Side-chain replacements in an antibody Fv modelled against a DUF2283 protein

The target, a DUF2283 domain-containing protein from the Leptolyngbya group: MQKIRYSPDVDALLIQVSDEPISHAEEDGQMILHYSKQDKLVLIEILEVQKFIAAGDDPQMIMTPEH

The starting antibody Fv: VH: QVQLQQSGAELVKPGASVKISCKASGYGADGLLANWVKQRPGKGLEWIGQIRFIKGKTNYNGKFKGKATLTADKSSSTAYMQFSSLTSEDSAVYFCARRSYETLNGMEYWGQGTTLTVSS VL: DIQMTQTTSSLSASLGDRVSISCRASQDISNYLNWYQQKPDGTVKLLIHYASTLNSGVPSRFSGSGFGTDYSLTITNLEQEDIATYFCQQSDNRSSTFGAGTKLEIK

Folding the sequences together gives this model.
Amino acid sequence: MQKIRYSPDVDALLIQVSDEPISHAEEDGQMILHYSKQDKLVLIEILEVQKFIAAGDDPQMIMTPEH
Amino acid sequence: QVQLQQSGAELVKPGASVKISCKASGYGADGLLANWVKQRPGKGLEWIGQIRFIKGKTNYNGKFKGKATLTADKSSSTAYMQFSSLTSEDSAVYFCARRSYETLNGMEYWGQGTTLTVSS
Amino acid sequence: DIQMTQTTSSLSASLGDRVSISCRASQDISNYLNWYQQKPDGTVKLLIHYASTLNSGVPSRFSGSGFGTDYSLTITNLEQEDIATYFCQQSDNRSSTFGAGTKLEIK
Repeated sequence: MQKIRYSPDVDALLIQVSDEPISHAEEDGQMILHYSKQDKLVLIEILEVQKFIAAGDDPQMIMTPEH
Repeated sequence: QVQLQQSGAELVKPGASVKISCKASGYGADGLLANWVKQRPGKGLEWIGQIRFIKGKTNYNGKFKGKATLTADKSSSTAYMQFSSLTSEDSAVYFCARRSYETLNGMEYWGQGTTLTVSS
Repeated sequence: DIQMTQTTSSLSASLGDRVSISCRASQDISNYLNWYQQKPDGTVKLLIHYASTLNSGVPSRFSGSGFGTDYSLTITNLEQEDIATYFCQQSDNRSSTFGAGTKLEIK
């Protein structure tokens, strides 16, 4: 299952690529990559999102599928 | 599945410093954001700030900037909150709380609270 | 800072009643609004996140509604275990704030 969500309090975009529980995380530039116990990618966190989006826009609204 | 264990009650004198810990255990505890919340007796909840374990990036309620210092140790999944120059106004229960990635910005996991008493 | 106002500080109701608790933000918070229950023993529990999404394990008699600046928590079929203080919390920016709380008592 794939979801895209926004966390305004930390200005991060969350891209969930699997339902497996998160075990550990690694920093990779502007991203934090979250992995399962079996080292499969579960969640991608993209940091400092507001500097790529016009001021005042809600990234959650932009990233939500229309249908 | 995530459980938060806070350090025990503290009784300190005015002007002292104190450091409260919050250790996360359970599946997926690594990398969670830690939030801290103050509650004076008979009063409401007041957000102090948050810290991200990776890079130690902090975000404070302006009321607590300069009063509280948040740190974190990723290897032990432990967040810390240190107060300086304590007064009787700092006597409260202090909670740590962490979000899950399913609840977006909601704080799903809460510690048991740490009672701080500042008494002369 | 975004100010969160819960105008009702305490509320008294009977078992089986329906109650609503209001929360107003000082600016539009785009549904980044959470509801918490604090039991008398001090235990805090997340009930609702993102204005209206019920957290896992929370009874369906709890619901959240609202948009923009005006939000409410509704509890139907009040039970004894619902004796608690209820807080709203905005999470729309880097400086999160709680409402002052609404204490629910069963008469």

Numbering is sequential along each chain; H: and L: mark the antibody's heavy and light chains, and unprefixed residues belong to the target. The site spans strands bearing R5, S7, L14, I32, H34, L43 and E45, together with the P8–V10 loop. Initially, CDR-H3 lies against these strands and D9, CDR-H2 reaches E27, I32 and E45, and the light chain meets P8 and D11. All structures and changes in binding are computed, not measured. Each variant is compared with the template, the best design up to that point.

Under H:K55A, H:Y101F and H:N105R, the interface is predicted to become much weaker. These replacements remove a salt bridge to E27, the tyrosine hydroxyl and an amide that hydrogen-bonds to D9. The variant cannot be placed reliably on the target, and no single replacement can be blamed.

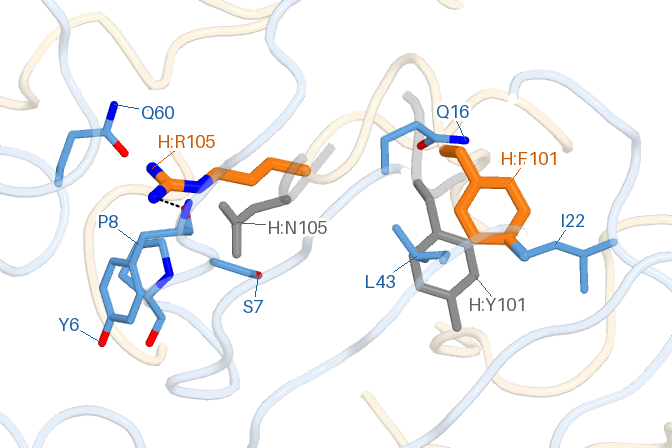
H:Y101F and H:N105R with target S7, P8, I22 and L43; old side chains are gray, new ones orange and target residues blue. Throughout, dashed lines are the polar contacts of just the one model drawn; a bond that most other predictions lack is treated as absent in the text.

Variant H:Y101A behaves as a compromised binder in the model. This CDR-H3 tyrosine rests against L14, I22, H34, L43 and E45, whereas alanine keeps only the backbone hydrogen bond to R5. A methyl group is presumably too small to cover this largely nonpolar patch.

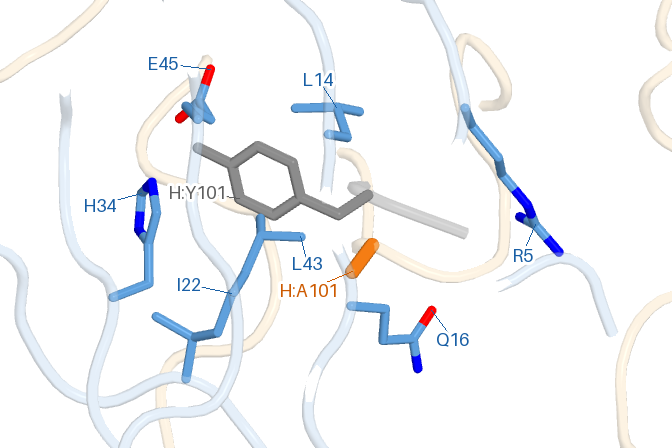
H:Y101A with target R5, L14, I22, H34, L43 and E45.

Predicted binding after L:Y50N is about the same. The CDR-L2 tyrosine only grazes Q60 and the asparagine has no lasting contact, so little seems at stake here. The template is retained.

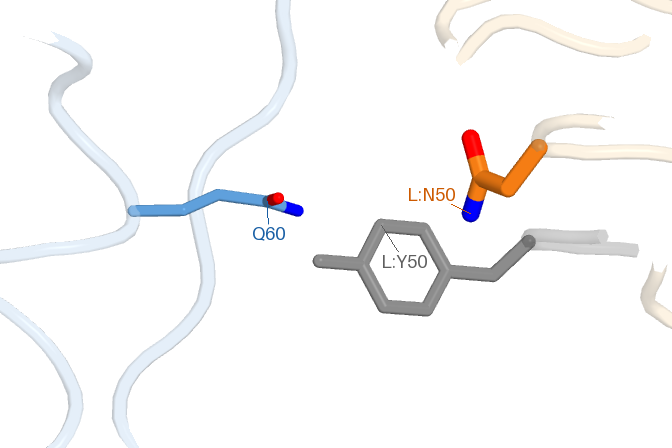
L:Y50N with target Q60.

H:Y101E leaves the Fv a weaker predicted binder. No dependable placement emerges, but a carboxylate is plausibly ill suited to the tyrosine's site beside L14, L43 and the acidic E45.

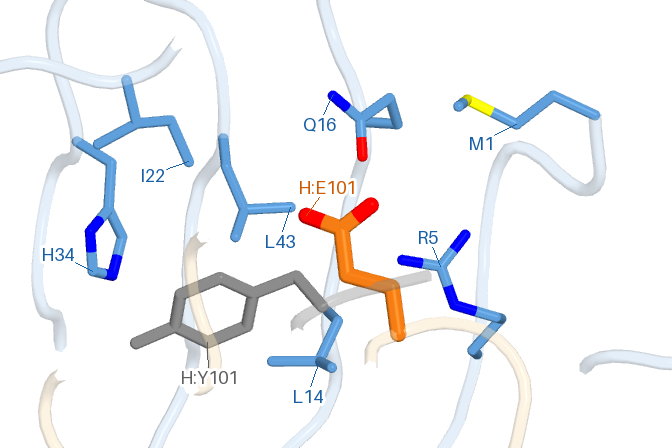
H:Y101E with target R5, L14, I22, H34 and L43.

With H:L33I, H:R52H and H:I54L, computed affinity is similar to the template's. H:I33 still touches V10 and H:L54 still touches I32, while H:H52 exchanges the salt bridge to E45 for a hydrogen bond. The set largely conserves the chemistry, and is not carried forward.

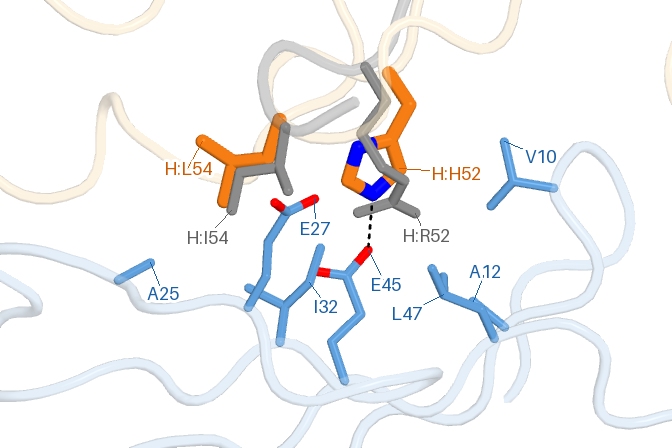
H:R52H and H:I54L with target V10, E27, I32 and E45.

Binding under H:Q50R is predicted to improve. The CDR-H2 glutamine hydrogen-bonds to D9; the arginine lies against that residue and bonds to its backbone. Closer contact and a positive charge near the acidic loop may both help, although no salt bridge appears. This variant becomes the template.

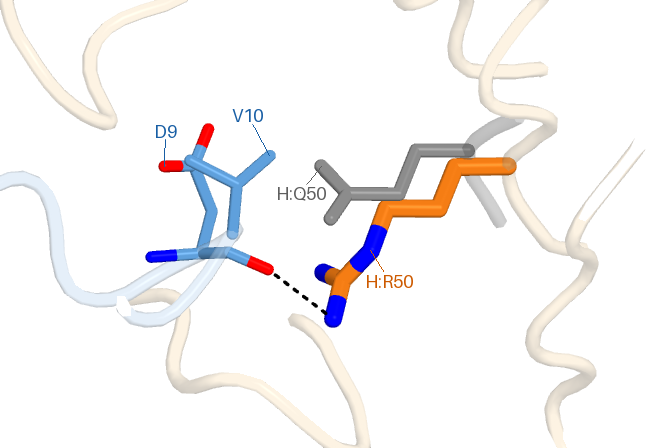
H:Q50R with target D9 and V10.

Under H:R52Y, H:E102D and L:Y32L, the modelled interface becomes much weaker. H:Y52 meets I32 and L47 but reduces the E45 salt bridge to a hydrogen bond. L:L32 keeps P8 while losing the tyrosine's contact with Y6 and hydrogen bond to Q60. Either acid at H:102 only brushes R5, so the other two replacements are likelier causes.

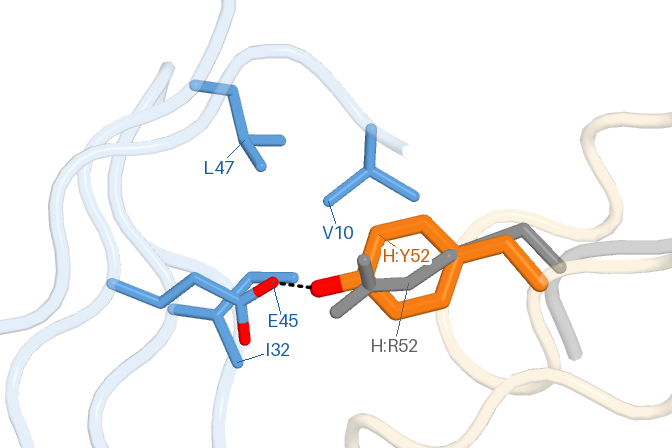
H:R52Y with target V10, I32, E45 and L47.

Variant L:Y32T behaves as a severely compromised binder in the prediction. Threonine at this CDR-L1 position still touches P8 but reaches neither Y6 nor Q60, and a new bond from L:Y50 to Q60 does not compensate. A small branched side chain apparently cannot replace the broad ring.

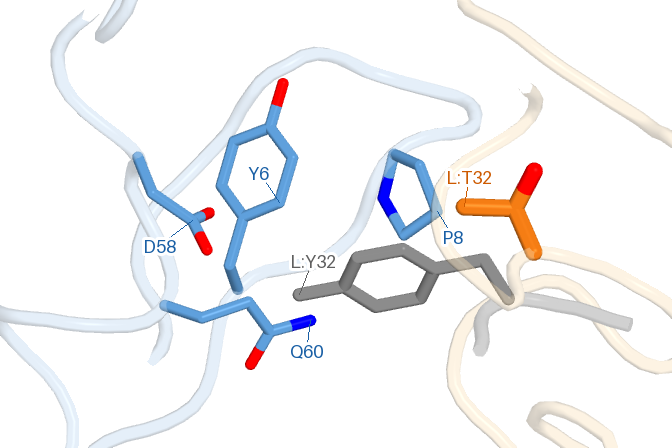
L:Y32T with target Y6, P8, D58 and Q60.

Computed binding after H:L32D is essentially unchanged. The CDR-H1 leucine makes only glancing contact with A25 and H34. The aspartate sits near the like-charged E45, and H:R99 loses its salt bridge to D9, while H:R50 gains V10 and H:I54 gains E26. These shifts may cancel, and the template stands.

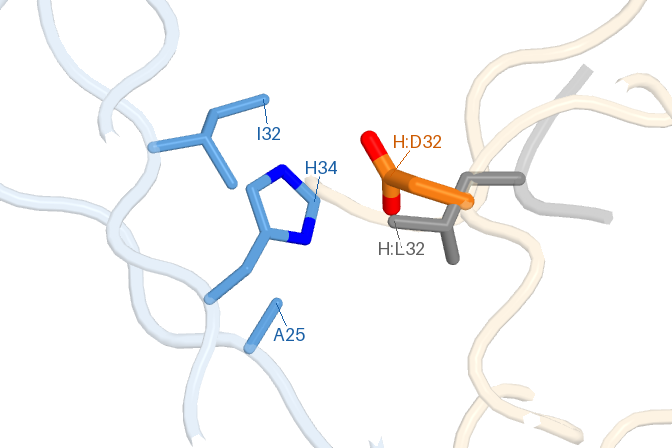
H:L32D with target A25, I32 and H34.

H:Y101R leaves the Fv an equally good predicted binder. In this template the tyrosine both covers its nonpolar patch and hydrogen-bonds to H34 and E45. Arginine gives these up, keeps the backbone bond to R5 and reaches the backbone of D19 and E20, which may offset the loss. Tyrosine is retained.

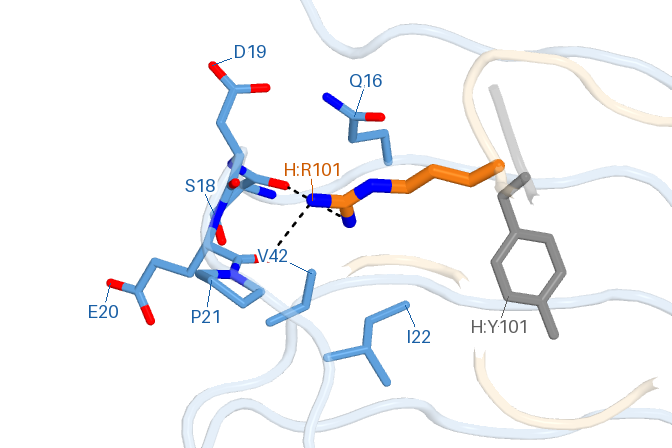
H:Y101R with target D19, E20, P21 and I22.

For H:Y101F, predicted affinity is lower. Phenylalanine keeps I22, L43 and the backbone bond to R5, but loses L14 and the hydrogen bonds to H34 and E45. In this setting the hydroxyl seems to help seat the ring.

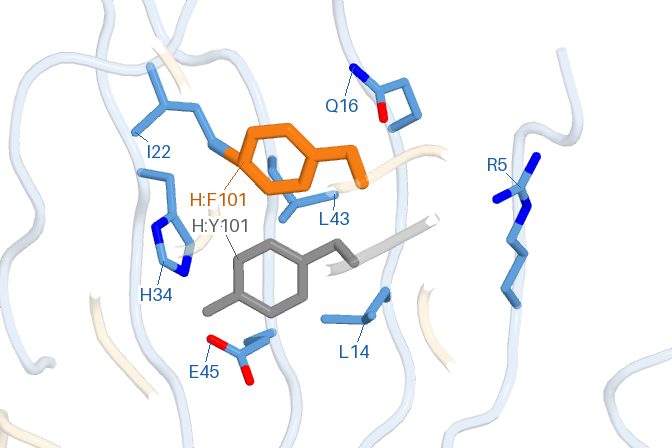
H:Y101F with target R5, L14, I22, H34, L43 and E45.

Binding under H:A29G, L:Y32F and L:N93T is preserved in the model, and the template stays. H:29 is marginal in either form, and L:T93 loses the backbone bond to P8 and contact with D11. L:F32 keeps P8 but, like threonine, loses Y6 and Q60. The contacts therefore do not explain the differing outcomes, although the ring itself may matter and H:Y27 gains I22 and S23.

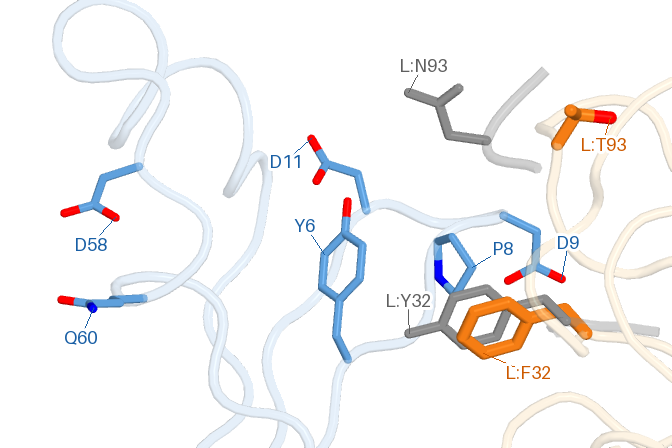
L:Y32F and L:N93T with target Y6, P8, D9, D11 and Q60.

Under H:Y101L, the interface is expected to weaken. Leucine retains only L43 and the backbone bond to R5. Hydrophobicity alone appears insufficient without the tyrosine's reach and polar tip.

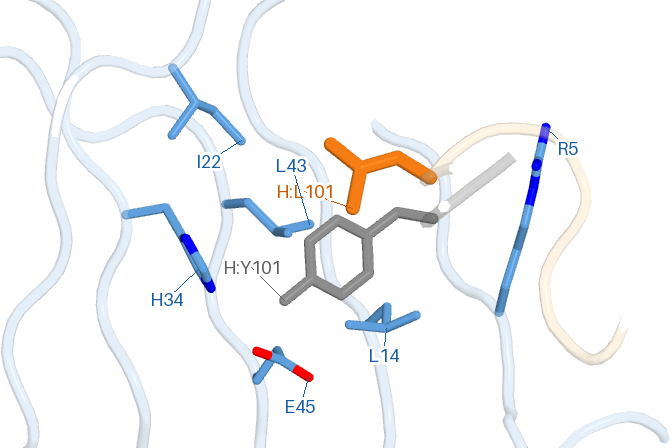
H:Y101L with target R5, L14, H34, L43 and E45.

The variant carrying H:R50D, L:Y32R and L:S91D behaves as a far poorer binder in the model, which cannot settle its position. It introduces acids at positions bordering D9 and removes the ring beside P8. Repulsion and lost packing are both plausible, but cannot be separated.

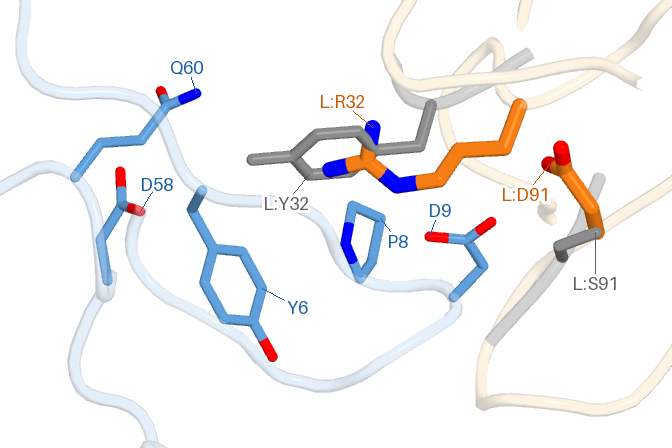
L:Y32R and L:S91D with target Y6, P8, D9 and Q60.

Predicted binding after H:R50Q, H:R99K and L:D92F is much weaker. H:Q50 only skims D9 and V10, and H:K99 keeps the salt bridge to D9 but loses the hydrogen bond to S7. L:92 remains peripheral. A looser hold around S7 and D9 may be responsible, though no replacement is isolated.

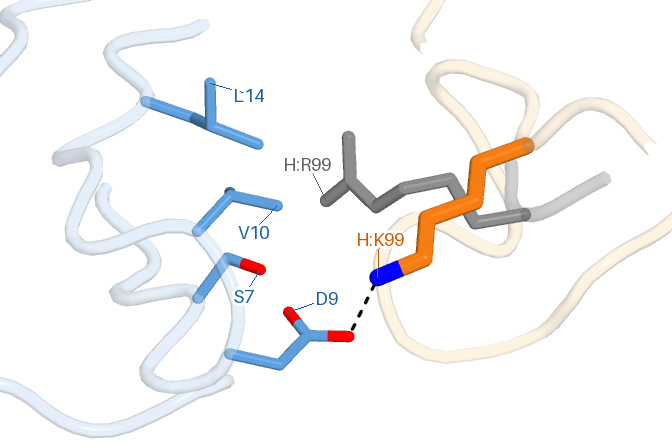
H:R99K with target S7, D9, V10 and L14.

L:N93S leaves predicted binding at the template's level and is not adopted. The CDR-L3 serine loses the backbone bond to P8 and contact with D11, while H:R50 gains V10 and H:N105 gains S7. As with threonine, the asparagine's contacts seem dispensable.

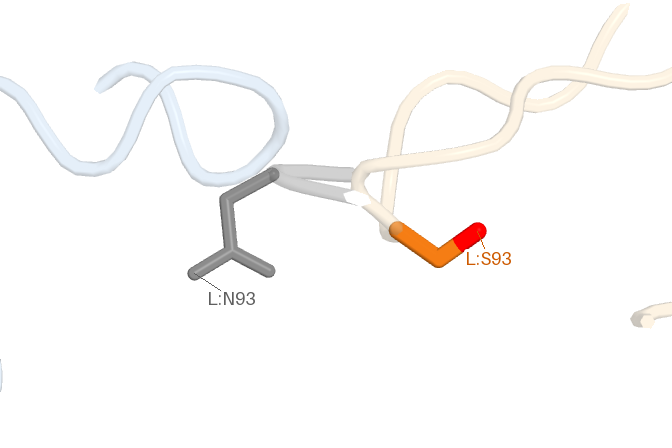
L:N93S, with the old binder laid onto the new pose and no target residue close enough to draw.

With H:G31N, H:R50Q and H:I54L, computed affinity is higher, and the variant becomes the template. Where the CDR-H1 glycine had no stable contact, asparagine lies against I22 and H24 and hydrogen-bonds to H34, and nearby H:Y27 gains P21, I22 and S23. H:L54 adds E26 to its contacts with E27 and I32, while H:Q50 hydrogen-bonds to D9. The broader CDR-H1 footprint is an attractive explanation, but the credit belongs to the set.

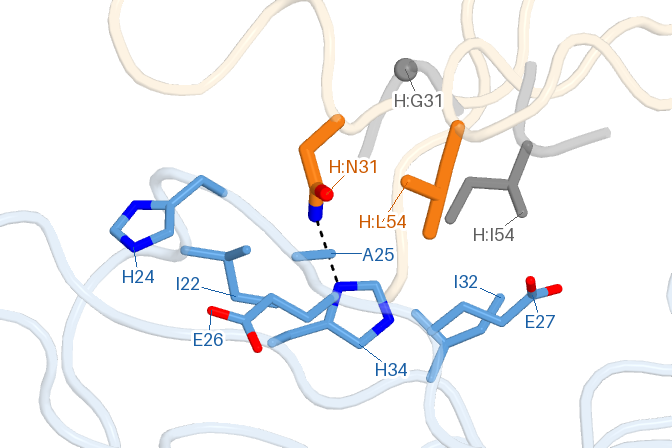
H:I54L and H:G31N with target I22, H24, E26, E27, I32 and H34.

Binding under H:Y101F, H:L104D and H:N105E is predicted to be preserved. H:F101 loses the hydrogen bond to E45 but here keeps all the ring's packing. H:D104 turns a simple contact with R5 into a salt bridge, and H:E105 bonds to S7 while approaching the like-charged D9. Gains may balance losses, and the template is retained.

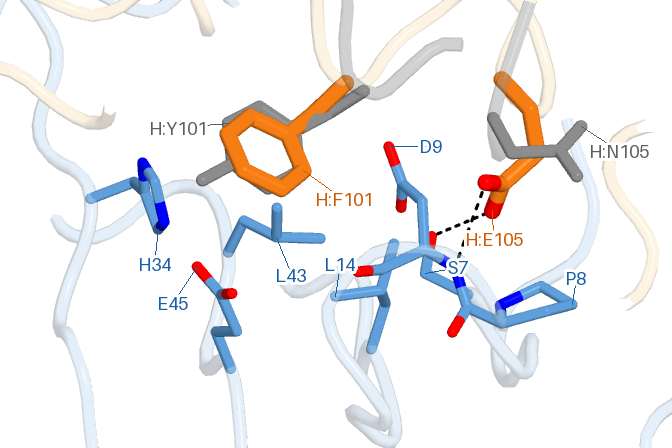
H:Y101F and H:N105E with target S7, P8, D9, L14, H34 and E45.

The best design overall differs from the start by H:G31N and H:I54L, since H:50 has returned to glutamine. Its predicted binding is far better than that of the starting Fv, with moderate confidence in the modelled interface.

Its sequence: VH: QVQLQQSGAELVKPGASVKISCKASGYGADNLLANWVKQRPGKGLEWIGQIRFLKGKTNYNGKFKGKATLTADKSSSTAYMQFSSLTSEDSAVYFCARRSYETLNGMEYWGQGTTLTVSS VL: DIQMTQTTSSLSASLGDRVSISCRASQDISNYLNWYQQKPDGTVKLLIHYASTLNSGVPSRFSGSGFGTDYSLTITNLEQEDIATYFCQQSDNRSSTFGAGTKLEIK

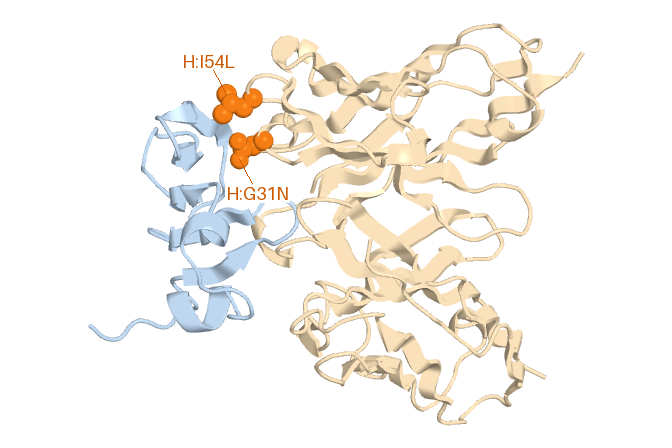
The whole final complex, with the target pale blue, the binder pale orange and side chains that differ from the start as orange spheres.

The predictions favor a binder that covers the strands around L14, H34, L43 and E45 while holding the P8–V10 loop. At H:101 they favor tyrosine, which combines a broad ring with a hydrogen-bonding tip. Arginine is tolerated through different contacts, whereas alanine, leucine and glutamate are not, and phenylalanine holds level only alongside other replacements. At L:32 they favor an aromatic ring against P8, since every nonaromatic variant there fares much worse, although only threonine is tested alone.

Around S7 and D9, the favored designs keep H:R99 and a hydrogen-bond donor at H:50, either arginine or glutamine depending on context. They also pair H:R52 with E45, and the best combines H:N31 beside H34 with H:L54 against I32. L:50 and L:93 appear permissive. The main things to avoid are shrinking the two central tyrosines and, less certainly, crowding acids around D9, although an added acid at H:32 or H:105 can be accommodated.